# Fitting a helical minibinder to an Arm DNA-binding domain

The surface this binder covers is a largely nonpolar patch formed by strands and neighboring helices, with charged side chains around its rim. It belongs to an Arm DNA-binding domain-containing protein from Bacteroides. All structures here are computed, and each outcome describes a predicted shift in binding that has not been measured.

Target sequence: MISSVQCNFANKKELIMNELKVTFYLKKNEERADGTMPILGRIRIGKSMVQFSTKVYTIPSLWDVKSGRAVGKSKPAAATNKELDRISLDIHSACKD

Starting binder, 88 residues: QNSFQKAISRALQEQNNNERSLKRAIKRLKKIAKKAKKEEKKEKDKEKSEEFKEIKLLALILIKVLAKQNGKEEEYREELKEIEKLAQ

Predicted starting complex, target first:
């Protein structure tokens, strides 16, 4: 489940209170020679969204589309998920301030 | 995806892990946020005005994230305060 956070940037309470959502997915057709694929992030506020490169790569067989995370308890999967969690936290923290 | 969203994506494509590309990306995102604020102010349609505000906020969030990910939060502190005024 993707958590939602209200975005507050200014002192005024009247600014938009849209939910901020961050999701991750693999960029299709961008497999590197070593078999890894880049992970993209998507940030949405209301009706607007943008995509960005996380600069994280993973083996497709480790990736779970529904959760937007690497699966299993292997060190590569854990490392991938730790980095994605850090990126998500950074984005949500930027919104709160 | 509108032209503002595409402009943000292009600014992020040029970012890498050196300070020069970070400054360029932040400069482009700031310009996008300023343009979105200008369009928000001009727009009579409440729904379209809200969309420009969303674009402005996306750009501002990304500036903060890029500064943090590159260890430059303190270096950009005063600029981030100026940018937050744009969010109003």
């Amino acid at each position: 489940m993707i958590s939602s956070v209200q975005c507050n940037f200014a002192n005024k309470k009247e600014l938009i209170m849209n939910e901020l959502k961050v999701t991750f997915y693999l960029k299709k057709n961008e497999e590197r020679a070593d078999g890894t694929m880049p992970i993209l992030g998507r940030i949405r506020i209301g009706k607007s969204m943008v995509q960005f490169s996380t600069k994280v790569y993973t083996i497709p067989s480790l990736w779970d589309v529904k959760s937007g995370r690497a699966v299993g308890k292997s060190k590569p999967a854990a490392a991938t998920n730790k980095e994605l969690d850090r990126i998500s936290l950074d984005i949500h923290s930027a919104c709160k301030d | 995806q509108n032209s503002f969203q595409k402009a943000i994506s292009r600014a992020l494509q040029e970012q890498n892990n050196n300070e020069r590309s970070l400054k360029r990306a932040i400069k482009r995102l700031k310009k996008i946020a300023k343009k979105a604020k200008k369009e928000e102010k001009k727009e009579k349609d409440k729904e379209k005005s809200e969309e420009f505000k969303e674009i402005k906020l996306l750009a501002l969030i990304l500036i903060k994230v890029l500064a943090k990910q590159n260890g430059k939060e303190e270096e950009y502190r005063e600029e981030l305060k100026e940018i937050e005024k744009l969010a109003q």

The binder's helix 3 lies across the patch, with helices 1 and 4 contributing further contacts. Each design is made from, and compared with, the best one so far, called the parent sequence. Substitutions always refer to the binder.

## Helix 3 and its flanking contacts

Design 1 is Leu58Ala + Ile61Met. Leu58 rests against target Ile43, Ile45 and Ser48 through Val50, while Ile61 touches target Phe9 and Cys95. The result is a much poorer predicted binder, and the model cannot place it reliably. Alanine probably leaves a gap over the strands, although the methionine may share responsibility.

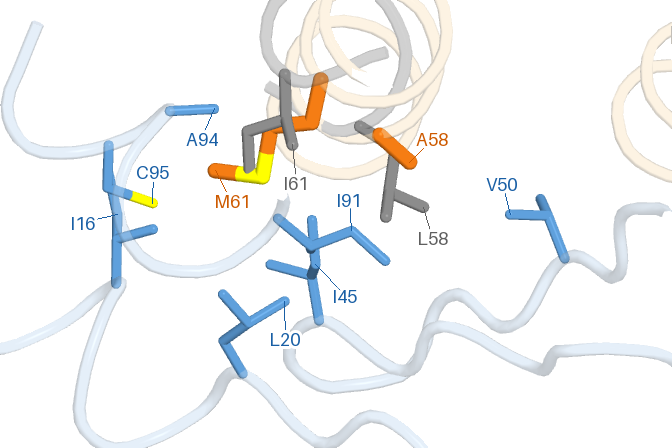
Ile61Met and Leu58Ala near target Ile45, Val50, Ile91 and Cys95, with old side chains gray, new ones orange and target residues blue. Here and below, any dashes link polar atoms that lie close in one sampled model; a bond that most other predictions lack is treated as absent in the text.

Design 2 combines Glu47Leu + Ile55Met + Gln69Tyr. Glu47 forms a salt bridge with target Lys47, Ile55 grazes target Ser48, and Gln69 lightly brushes target Arg86, Ile87 and Asp90. The modelled interaction gets far weaker. Met55 and Tyr69 settle against target Ser48 and Ile87, but the salt bridge disappears and binder Glu54 loses its hydrogen bond to the target's Lys47 backbone. These contacts do not single out a cause.

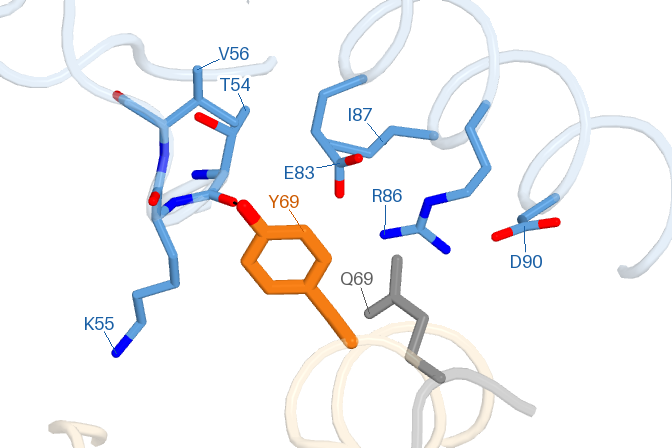
Gln69Tyr with target Thr54, Lys55, Arg86, Ile87 and Asp90.

Design 3 introduces Gln5Leu + Glu47Arg + Lys64Thr. Gln5 touches target Ser48 and Val50 and hydrogen-bonds to the Met49 backbone. Glu47 has its salt bridge, and Lys64 meets target Phe9 and Ala94, bonding to the latter's backbone. This combination is predicted to be advantageous and becomes the parent sequence. Leu5 only skims the strand, Arg47 has no lasting partner, and Thr64 stays against Ala94. Binder Ile61 trades target Phe9 for Ile91, while binder Leu62 reaches Val50. Better seating of helix 3 may explain the gain, and the salt bridge appears dispensable.

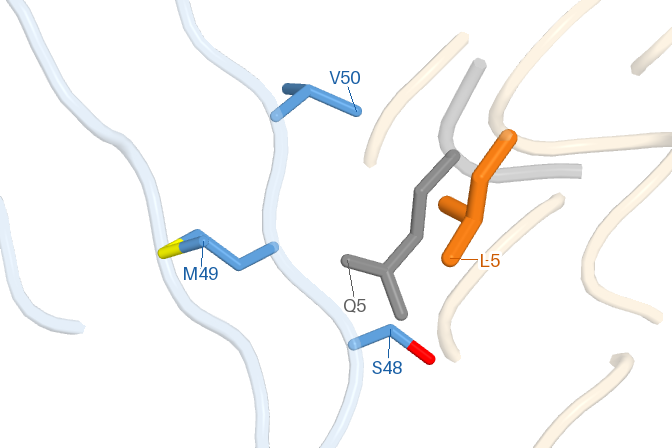
Gln5Leu beside target Ser48, Met49 and Val50.

Design 4 is Glu54Gln + Gln69Arg. Glu54 lies against the target's Ile45–Ser48 turn, hydrogen-bonding to Ser48 and the Lys47 backbone. Gln69 now bonds to the backbone of target Ser53 and touches Lys55. By the model, this design is far less likely to bind, and no dependable arrangement emerges. Glutamine may accept the turn's hydrogen bonds less well than a carboxylate, or arginine may be repelled by Lys55.

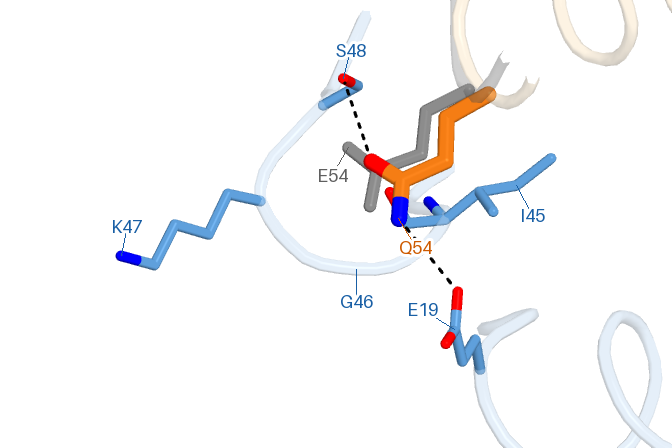
Glu54Gln with target Glu19 and the turn from Ile45 to Ser48.

## The rim and the adjoining core

Design 5 makes one substitution, Glu84Arg, in helix 4. The glutamate sits against target Asp97, placing negative charges together. The variant is a better predicted binder and is carried forward. Arg84 hydrogen-bonds to the backbone of target Ala94, and binder Leu5 and Ile61 gain contact with target Ser48 and Leu20. The likely benefit is that a repelled side chain gives way to a hydrogen-bond donor of complementary charge.

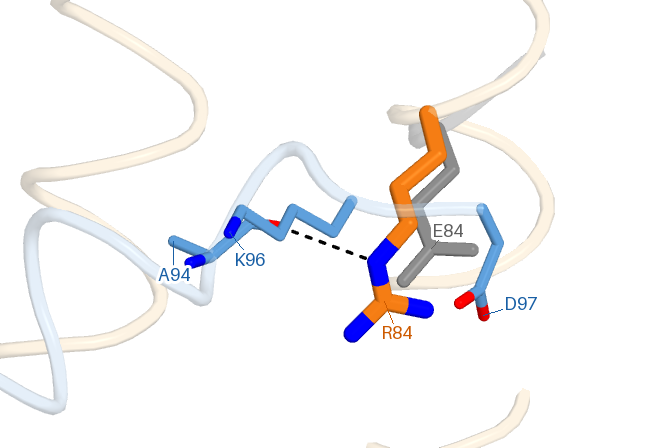
Glu84Arg near target Ala94, Lys96 and Asp97.

Design 6 carries Leu58Ala + Leu60Met + Gln69Ala. Leu58 covers the target's strands, Leu60 touches target Cys95, and Gln69 bonds to the backbone of target Ser53 and Thr54. It is expected to be a much weaker binder, with too uncertain a placement to assign contacts. The alanines remove both nonpolar bulk and a hydrogen-bonding amide, and either loss could be costly.

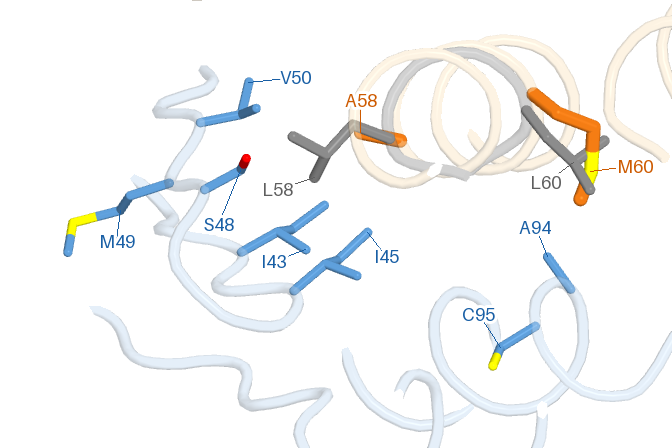
Leu58Ala and Leu60Met with target Ile43, Ile45, Val50 and Cys95.

Design 7, Leu5Phe + Leu57Phe, replaces leucines that touch target Ser48 and Ile16, respectively. The pair is predicted to be tolerated, with no clear gain, so the parent sequence stays. Phe5 adds contact with target Val50, and Phe57 with target Lys13 and Cys95. These sites seem to have room for rings, but touching more residues need not improve a design.

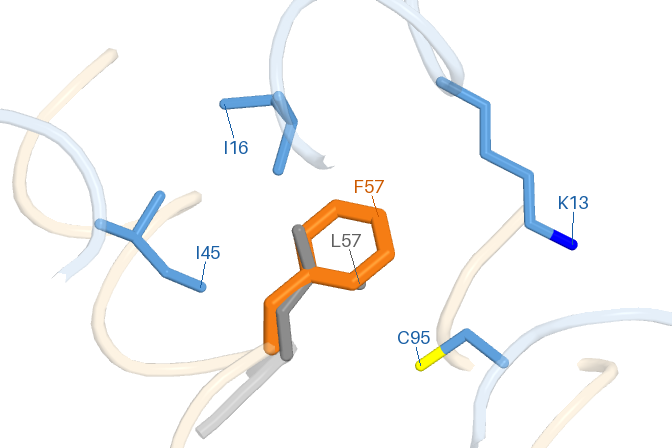
Leu57Phe among target Lys13, Ile16, Ile45 and Cys95.

## The turn and strands beneath helix 3

Design 8 is Glu54Asn + Leu58Phe + Gln69Ser. The original residues bond to target Ser48, cover the strands, and bond to the target's Ser53–Thr54 backbone, respectively. The modelled interaction gets weaker. Phe58 keeps the leucine's partners and adds Met49, but Asn54 touches only Ile45 and Ser69 merely grazes Arg86. Binder Arg84 also loses its backbone bond. The shorter polar side chains probably cannot reach their former partners.

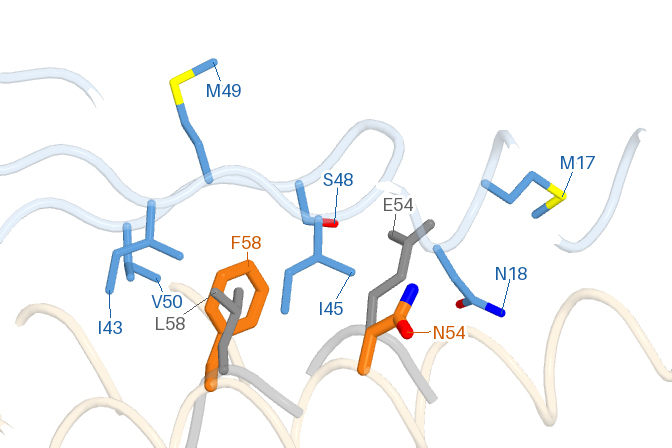
Leu58Phe and Glu54Asn with target Ile43, Ile45, Ser48, Met49 and Val50.

Design 9 brings together Leu5Ile + Glu51Gln + Glu54Phe. Leu5 touches target Ser48, Glu51 has only glancing contact with target Lys47 and Ser48, and Glu54 hydrogen-bonds to that serine's side chain and backbone. The set is predicted to be severely damaging, and the model finds no convincing complex. Phenylalanine cannot make those bonds, which makes it a plausible, though unisolated, cause.

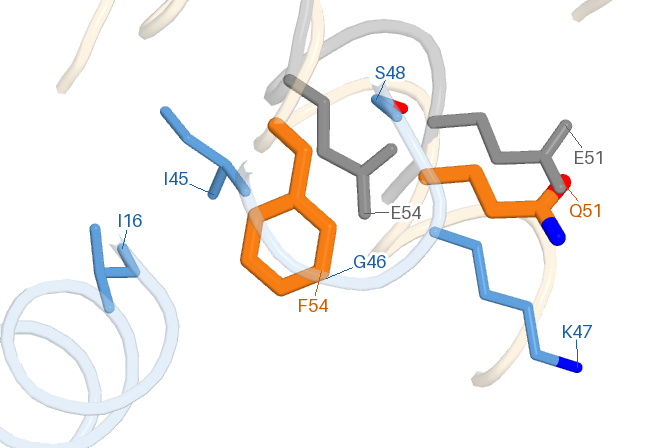
Glu54Phe and Glu51Gln near target Ile45, Gly46, Lys47 and Ser48.

## The sides of helices 3 and 4

Design 10 changes only Leu57Ile, at a position resting on target Ile16. It is about as likely to bind as the parent sequence, by the model, and is not adopted. Ile57 keeps Ile16 and reaches target Ile45, while binder Glu54 loses touch with target Gly46. Together with design 7, this suggests that the site accepts several nonpolar shapes.

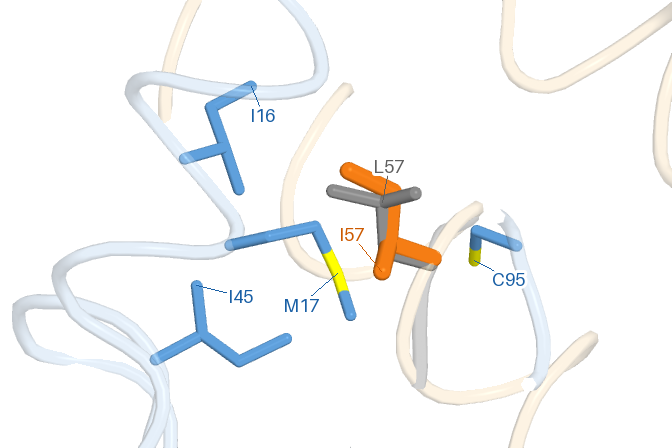
Leu57Ile with target Ile16, Met17, Ile45 and Cys95.

Design 11 is Arg77Lys, at a helix 4 position with no persistent target partner. The modelled interaction is essentially unchanged, and arginine is retained. Lysine finds no partner either, so preserving a positive charge away from the interface presumably matters little.

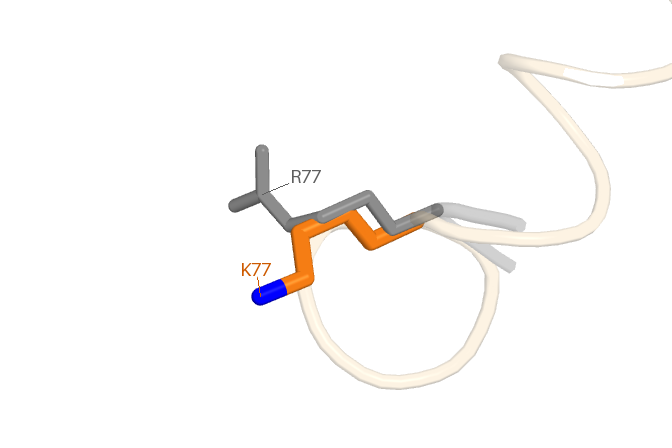
Arg77Lys, with no target residue near enough to be drawn.

Design 12 pairs Leu60Ala + Leu62Phe, replacing leucines that lie against target Cys95 and Phe52, respectively. A far poorer predicted binder results. Ala60 has no stable contact, Phe62 touches target Ile43 as well as Phe52, and the binder shifts position, drawing its Lys53 and Leu57 away from target Ile16. Removing bulk on one side of the helix while adding it on the other may tip it out of place.

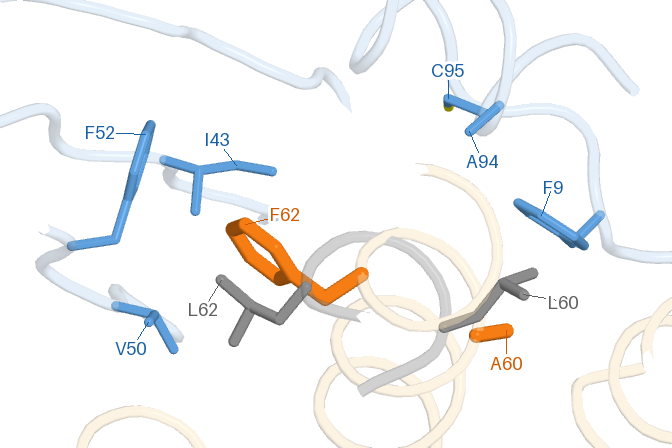
Leu62Phe and Leu60Ala with target Ile43, Val50, Phe52 and Cys95.

## Where helices 1 and 3 meet the strand

Design 13 is Leu12Gly + Val65Ile. Both original residues touch target Phe52, and Val65 also meets target Ile91. This design is expected to be a stronger binder and becomes the parent sequence. Gly12 forms a backbone-to-backbone hydrogen bond with target Ser53, and Ile65 keeps the valine's partners. Along helix 1, Ser9 bonds to the backbone of target Gln51, Gln13 lies against that residue, and Leu5 reaches target Val50. Glycine probably lets the helix approach more closely while isoleucine fills space nearby, but their contributions cannot be separated.

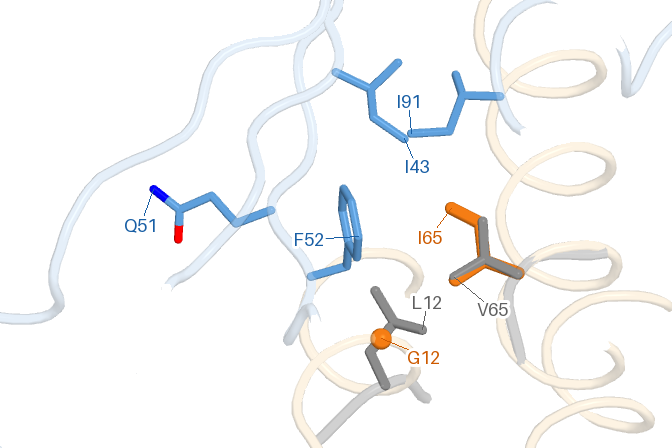
Val65Ile and Leu12Gly near target Ile43, Gln51, Phe52 and Ile91.

Design 14 contains Leu5Ile + Lys53Arg + Leu58Met. Leu5 touches target Ser48 and Val50, Lys53 touches target Ile16, and Leu58 covers target Ile43, Ile45, Ser48 and Val50. The model rates this design less likely to bind. Ile5 keeps the same partners and Arg53 adds target Lys12, but Met58 exchanges Ile43 for Arg44, and binder Glu54 packs less well against Ser48. Methionine may fit the strands less snugly than leucine, or arginine may be unfavorable beside a lysine.

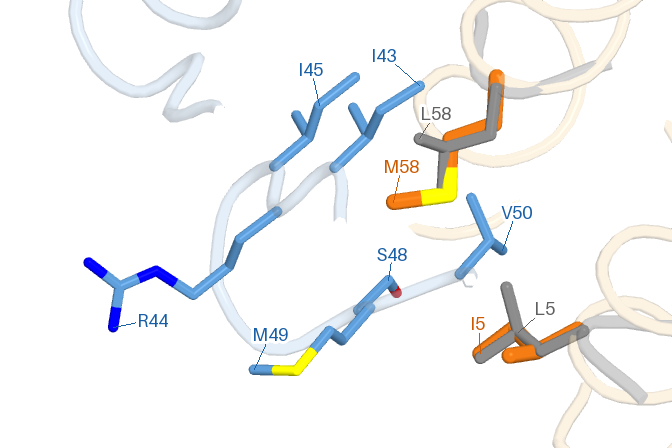
Leu58Met and Leu5Ile with target Ile43, Arg44, Ile45, Ser48 and Val50.

Design 15 is Ile8Val + Ser9Trp + Lys68Met. Ile8 rests on target Val50, Ser9 bonds to the target's Gln51 backbone, and Lys68 forms a salt bridge with target Asp90. The modelled interaction weakens sharply. Each new residue touches the same partner, but the hydrogen bond and salt bridge are gone, as is the bond from binder Gly12 to target Ser53. Tryptophan may wedge helix 1 away from the strand, compounding the loss of the charge pair.

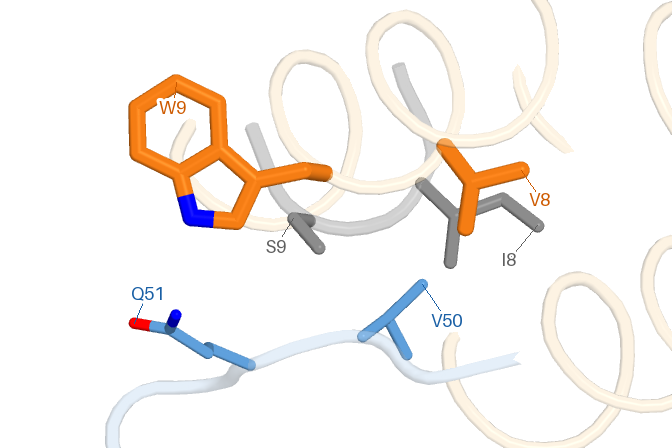
Ser9Trp and Ile8Val beside target Val50 and Gln51.

Design 16 combines Asn16Asp + Glu54Phe + Ile61Thr. Asn16 brushes target Lys55, Glu54 bonds to target Ser48, and Ile61 lies against target Ile91 and Ala94. It is expected to be a weaker binder. Asp16 still only brushes Lys55, Phe54 touches just Ile45, and Thr61 keeps only Ile91. Binder Leu60 also leaves target Cys95. Lost hydrogen bonds and reduced nonpolar packing are both reasonable explanations.

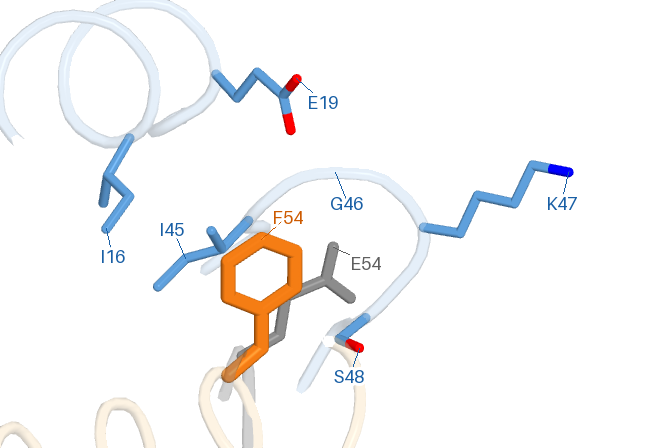
Glu54Phe with target Ile16, Glu19, Ile45 and Ser48.

## What this surface asks of a binder

The best overall is design 13, which carries Gln5Leu + Leu12Gly + Glu47Arg + Lys64Thr + Val65Ile + Glu84Arg. It is a far better predicted binder than the starting sequence, and its interface is modelled with confidence.

Final binder: QNSFLKAISRAGQEQNNNERSLKRAIKRLKKIAKKAKKEEKKEKDKRKSEEFKEIKLLALILITILAKQNGKEEEYREELKEIRKLAQ

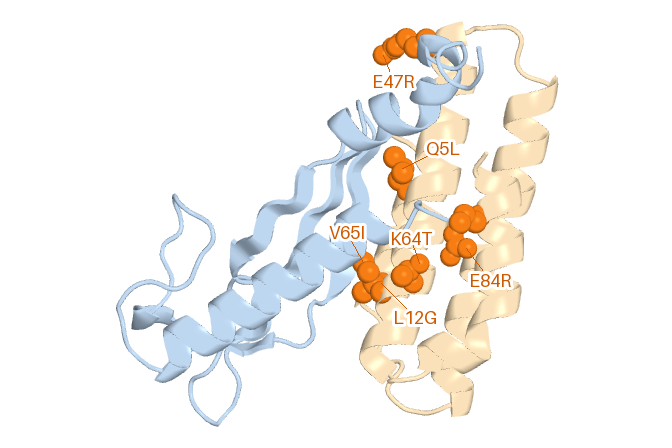
The whole final complex, with the target pale blue, the binder pale orange and side chains that differ from the start shown as orange spheres.

The predictions favor an aliphatic face on helix 3: Leu58 over target Ile43, Ile45 and Val50, Leu60 against Cys95, and Ile61 and Ile65 across Ile91, Ala94 and Phe52. Binder positions 5 and 57 appear to accept varied nonpolar shapes. Helix 1 seems best suited by small residues at 9 and 12, allowing hydrogen bonds to the target backbone.

Around that core, the favored polar residues are Glu54 at target Ser48, Gln69 at the Ser53–Thr54 backbone, Lys68 at Asp90 and Arg84 near Asp97. Only the preference at 84 is isolated by a single substitution. Every design replacing Glu54, Leu58 or Gln69 fares worse, though always with accompanying changes. The predictions therefore argue against hollowing out the core, crowding helix 1, placing an acid beside target Asp97, or trading well-placed hydrogen bonds for extra bulk.